# Fitting a nanobody to the charged and nonpolar surface of an mRNA interferase

This site on an mRNA interferase from Bacteroidota posed a problem of mixed chemistry. Lysines and arginines lay beside tryptophan, isoleucine and methionine, so a binder had to cover nonpolar surface without stranding the neighbouring charges away from water.

Target sequence: MVKQYDVYWVDLNPTIGAEMQKIRPCVIVSPKELNIHLDTVIIIPITSAIHGYPYRVGCQLMDRDGEIATDQIRTIDKRRLKSRIATLTTDEIAKLQDILHQMFCE

Starting nanobody sequence: QVQLVESGGGLVQAGDSLRLACAASGITFSDYDFGWFRQAPGKEREYIARIFVGVNEAYYADSVKGRYTISRDNAKNTAYLQMNSLKPEDTANYYCAAYKRDTFEFSPESAAYWGQGTQVTVSS

All structures and binding outcomes here came from computation, and none was measured. Numbering runs sequentially along each chain and follows no antibody scheme. Substitutions were made in the nanobody, and each variant was compared with the incumbent, the best design up to that point.

## CDR3 and CDR1 around target R64

R101S, in CDR3, came out level with the starting design in the prediction. The arginine had hydrogen-bonded to target R64 through its backbone, and serine did the same. Because that bond needed no particular side chain, the long, charged one seemed to add little. The incumbent kept R101.

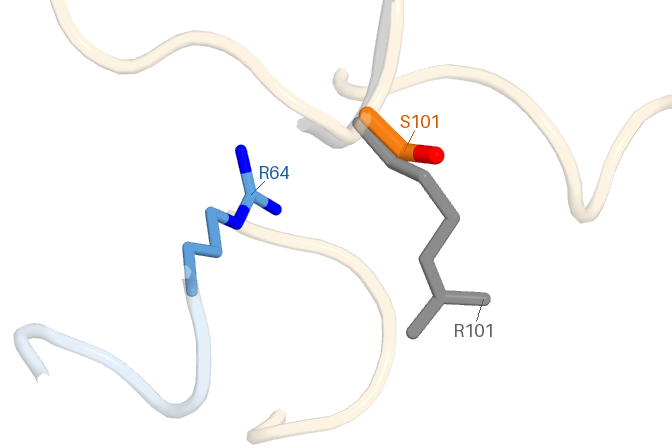
R101S beside target R64, with the old side chain gray, the new one orange and target residues blue. Only one of the repeated predictions is pictured each time, with dashes for its possible hydrogen bonds; the text goes by what most predictions agree on, which may be fewer bonds.

Nearby in CDR3, T103I came out behind. Threonine had also made a backbone hydrogen bond to target R64, whereas isoleucine lost it and only grazed target S48 and R64. The bulkier, nonpolar side chain may have nudged the loop out of position, and T103 stayed.

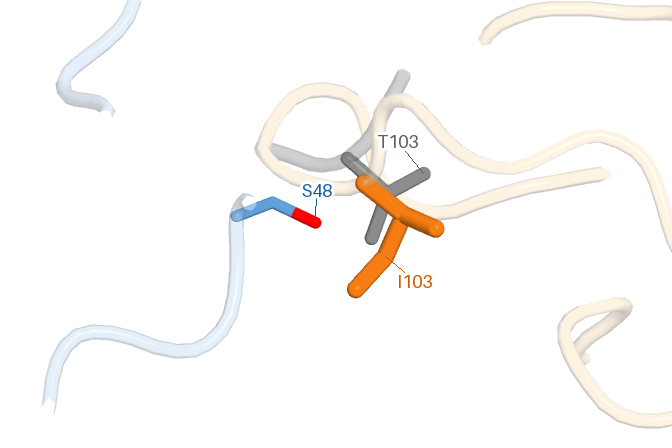
T103I shown with target S48.

D33E+F104Q, spanning CDR1 and CDR3, fell far behind in the prediction. Binder D33 had formed a salt bridge with target R64, while F104 had nestled among target P25, I46, T47, S48, M62, R64 and G66. The variant could not be placed reliably on the target. Lengthening the acid could have upset the bridge, and polar glutamine could have filled the ring's space poorly, but the two effects could not be separated. Neither substitution was kept.

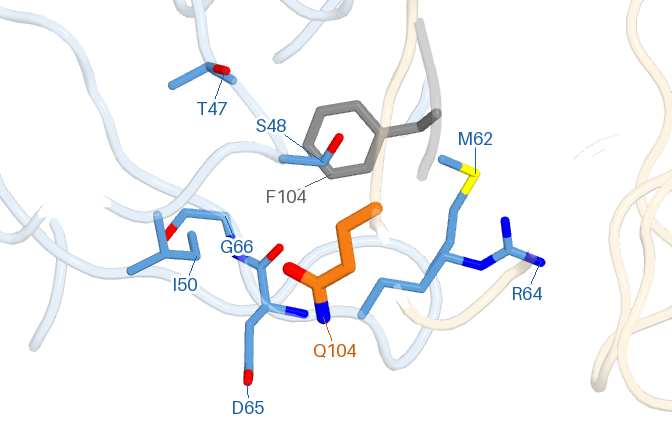
F104Q, with the variant overlaid on the earlier design's pose, among target T47, S48, I50, M62, R64, D65 and G66.

## The loops at target M62 and K22

With E57L+D102S, the design came out ahead. In CDR2, glutamate 57 had only brushed target M62, and leucine now packed against it, a natural match for methionine's nonpolar side chain. In CDR3, aspartate 102 had lightly touched target S48, and serine remained peripheral, near S48 and R64. The new packing was a plausible explanation, but neither substitution was tested alone. Both entered the incumbent.

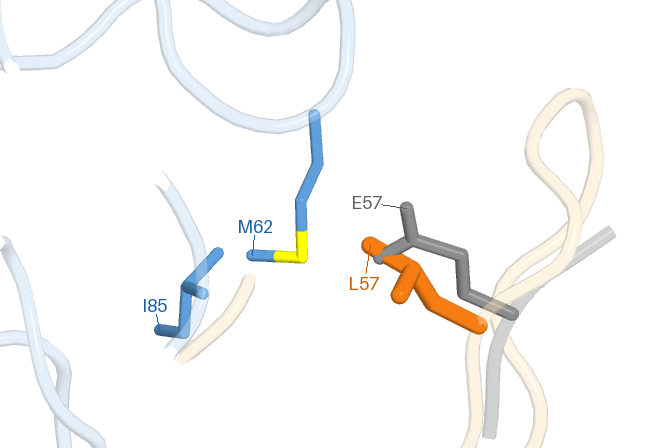
E57L shown with target M62 and I85.

The prediction put S110D, in CDR3, ahead of that incumbent. Serine had hydrogen-bonded to K22, a target loop residue, while aspartate packed against the lysine and formed a salt bridge. Replacing a neutral partner with a complementary charge probably accounted for the gain, and D110 was carried forward.

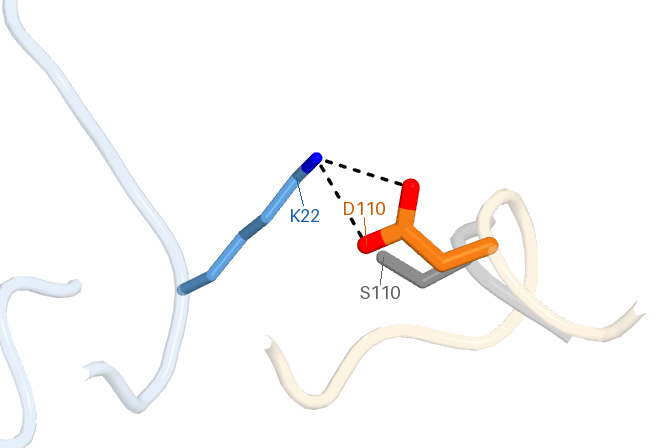
S110D beside target K22.

D110K, at the same position, came out far behind. The salt bridge vanished, and the new lysine held no lasting contact with the target. Binder E105 also lost its packing against target K22 and S48, and binder S107 lost its packing against K22. Facing one positive charge with another apparently unsettled this whole stretch of CDR3, so D110 remained.

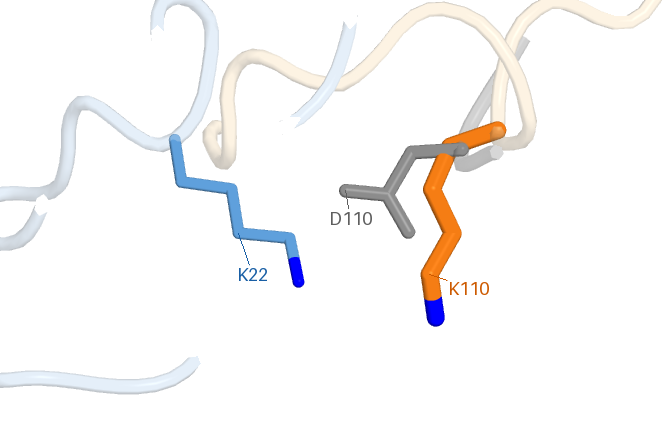
D110K beside target K22.

## The surface from target S48 to W9

F104Y added a hydroxyl to a CDR3 ring and came out behind in the prediction. Tyrosine kept most of phenylalanine's packing, lost target G66, reached target W9 and hydrogen-bonded to the backbone of target T47 and S48. Those additions brought no net benefit, perhaps because the larger, more polar side chain sat less comfortably in this space. F104 was retained.

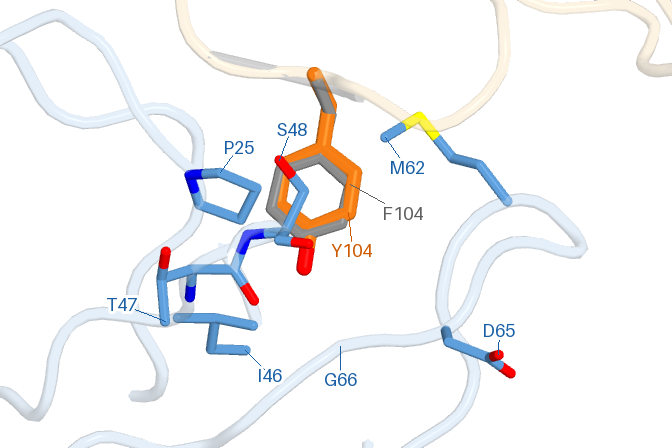
F104Y among target P25, I46, T47, S48, M62, D65 and G66.

S102Y, also in CDR3, landed far behind the incumbent. Serine and tyrosine alike made only glancing contact with target S48 and R64, so the contacts did not explain the drop. A large ring may have disturbed the loop's shape. Serine stayed.

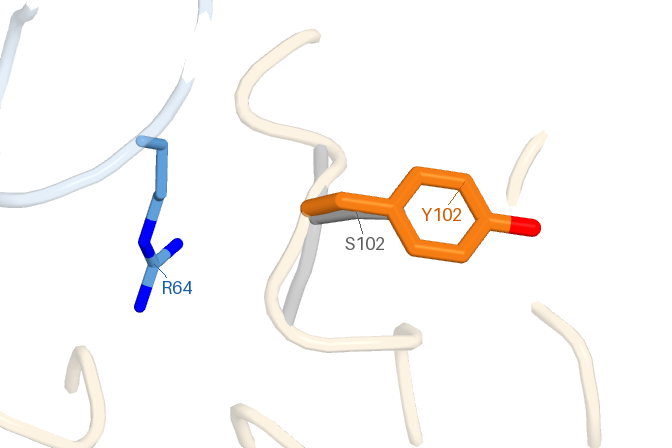
S102Y shown with target R64.

In CDR2, Y59S came out behind. Tyrosine had lain against target W9, I23 and K82, but serine reached only W9. The broad ring seemed useful for covering both the nonpolar strand residues and the adjacent lysine, and the incumbent kept it.

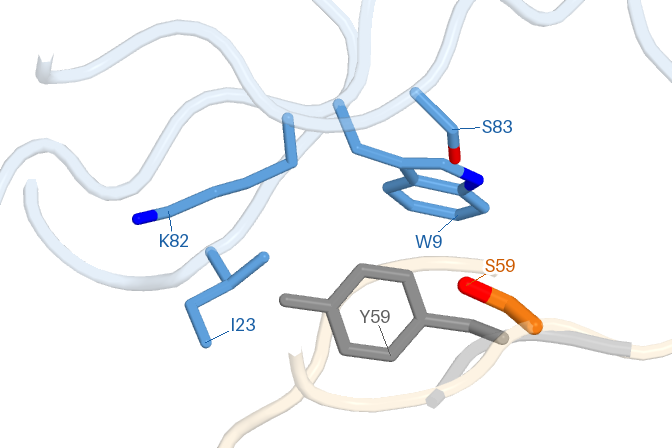
Y59S with target W9, I23, K82 and S83.

The prediction placed F104M behind the incumbent. Methionine preserved the CDR3 packing against target P25, S48, M62 and R64 and reached target L61, but it gave up I46, T47 and G66. Although nonpolar, a flexible chain apparently could not fill the space as a flat, rigid ring did. Phenylalanine stayed.

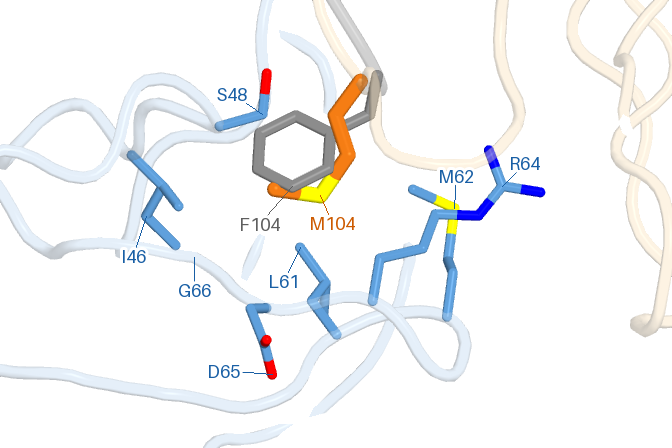
F104M among target I46, S48, L61, M62, R64, D65 and G66.

F106I, further along CDR3, came out ahead in the prediction. Phenylalanine had packed on target I23 and shared a hydrogen bond with it, backbone to backbone. Isoleucine kept both and also packed on target W9, although binder framework residue Y47 lost touch with I23. The compact, branched side chain seemed to fit better beside these strand residues, and I106 joined the incumbent.

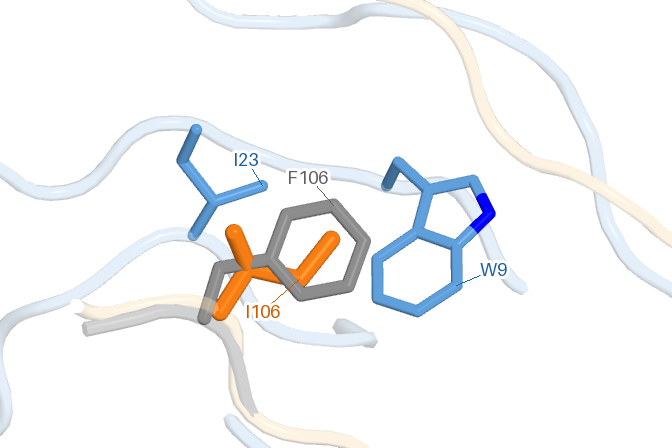
F106I beside target W9 and I23.

## Target R64 and the strand residues W9 and I23

D33R, in CDR1, came out far behind. Where aspartate had paired with target R64, arginine left the design without a dependable binding pose. The reversal removed a salt bridge and probably added repulsion, especially as binder R50 already lay close to R64. D33 was kept.

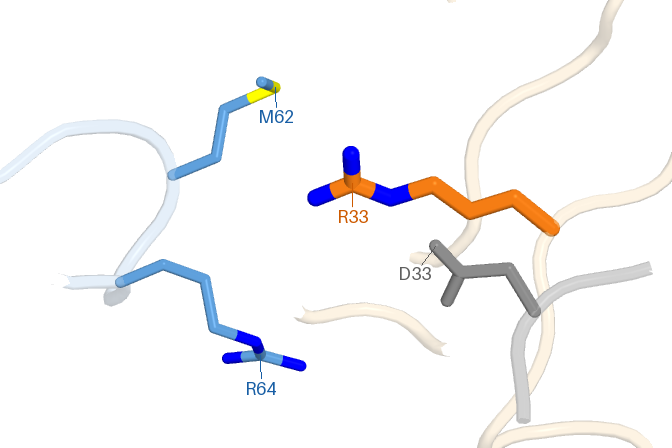
D33R shown with target M62 and R64.

I106Y put the design far behind in the prediction. The CDR3 backbone bond to target I23 survived, but the side chain no longer packed on I23 or W9. Binder Y47 regained contact with I23 and binder E105 packed on target T47, without making up the loss. As with phenylalanine, a ring seemed a poorer fit than isoleucine, and the hydroxyl may have added a penalty. I106 remained.

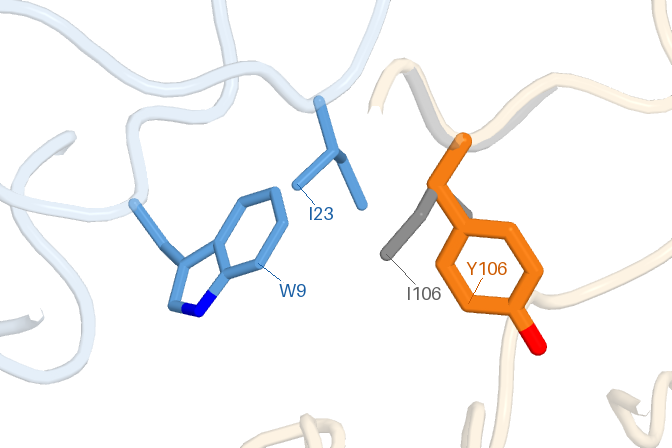
I106Y beside target W9 and I23.

For V55T, in CDR2, the prediction was essentially a tie. Threonine packed on the target loop residues M62 and D63 just as valine had. The two side chains have similar shapes, which seemed to matter more here than polarity. The incumbent kept valine.

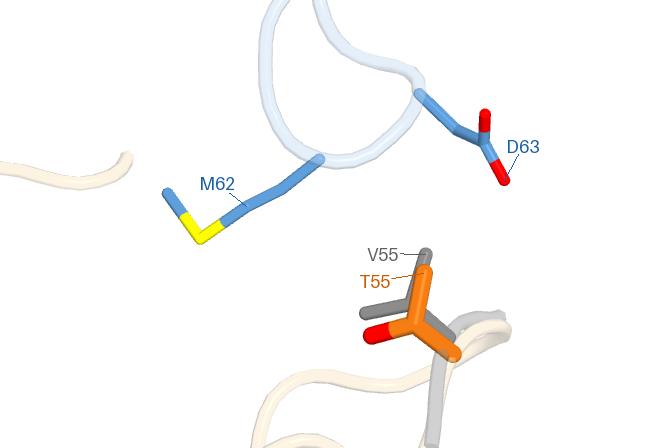
V55T beside target M62 and D63.

The same substitution nearby in CDR2, V53T, came out about even. Both residues hydrogen-bonded to target R64 through their backbone, which plausibly explained the tolerance. Binder R101 now lay close to the like-charged R64, with no evident net cost. V53 stayed.

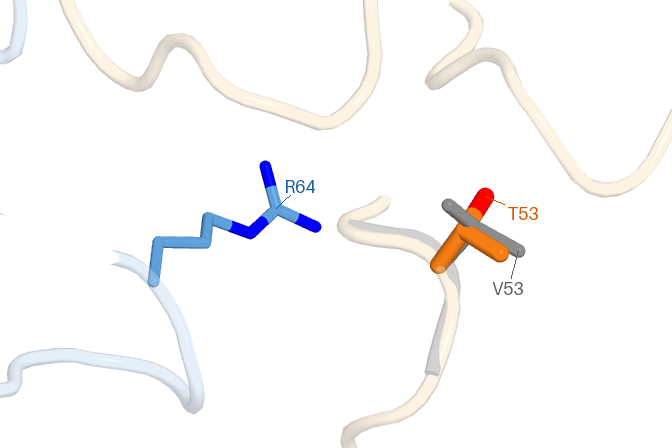
V53T shown with target R64.

Back in CDR3, F104L came out behind. Leucine packed on target P25, S48 and R64 and made a backbone hydrogen bond to S48, but it lost I46, T47, M62 and G66. Binder E105 also stopped packing on S48. As with methionine, nonpolar character seemed insufficient without the ring's shape and reach, so F104 was retained.

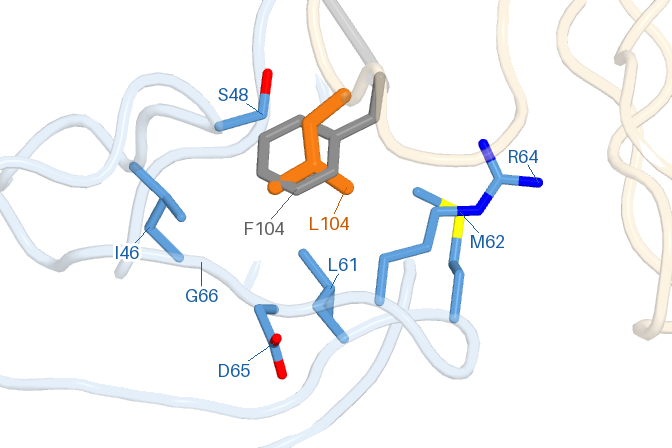
F104L among target I46, S48, L61, M62, R64, D65 and G66.

I106L finished level with the incumbent in the prediction. Leucine reproduced isoleucine's packing on target W9 and I23 and its backbone bond to I23, though binder D110 lost its packing on target K22. Either branched aliphatic side chain appeared to suit this CDR3 position, and isoleucine stayed.

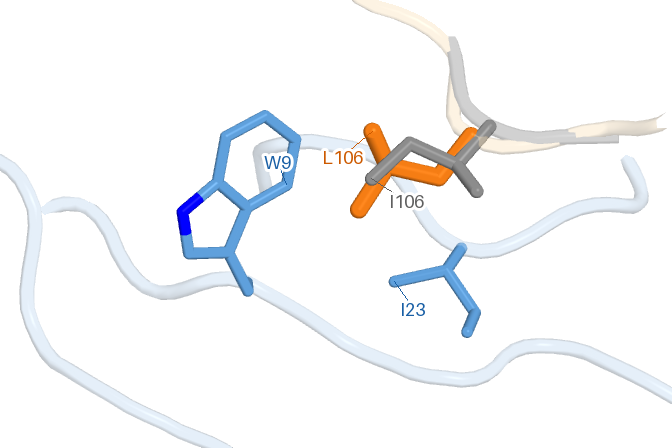
I106L beside target W9 and I23.

## What this target wants from a binder

The best design overall carried E57L+D102S+F106I+S110D. It came out far ahead of the starting nanobody in the prediction, with a confidently modelled interface.

Final nanobody sequence: QVQLVESGGGLVQAGDSLRLACAASGITFSDYDFGWFRQAPGKEREYIARIFVGVNLAYYADSVKGRYTISRDNAKNTAYLQMNSLKPEDTANYYCAAYKRSTFEISPEDAAYWGQGTQVTVSS

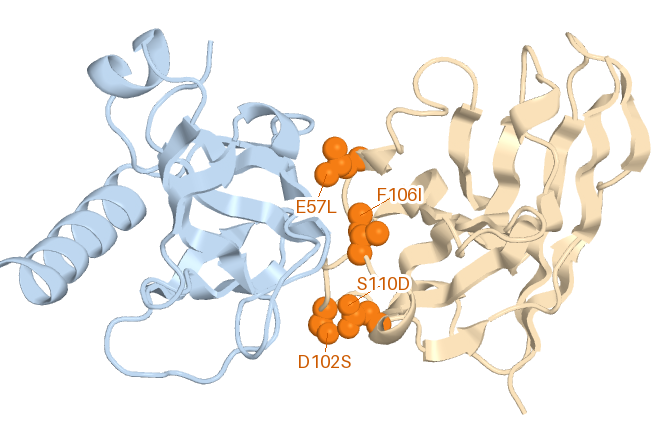
The whole final complex, with the target pale blue, the binder pale orange and the side chains that differ from the start as orange spheres.

The predictions favored acidic partners for the target's positive charges: binder D33 for target R64, and binder D110 for target K22. Salt bridges from binder E105 to target R24 and from framework D62 to target K82 were also present in the final model, although neither was tested by substitution.

For packing, the predictions favored a specific shape at each binder position. Phenylalanine at 104 did better than tyrosine, methionine or leucine in the space between target P25, I46 and M62. Position 106 suited isoleucine or leucine against target W9 and I23, and position 59 suited tyrosine's broad ring. Leucine at 57 covered target M62, but its predicted benefit was seen only together with serine at 102.

Binder positions 53, 101 and 103 held target R64 through their backbones. Threonine was tolerated at 53 and serine at 101, as was threonine at the packing position 55, while 103 preferred its threonine to isoleucine. The predictions argued most strongly against a positive charge at 33 or 110, tyrosine at 102 or 106, and the combination D33E+F104Q.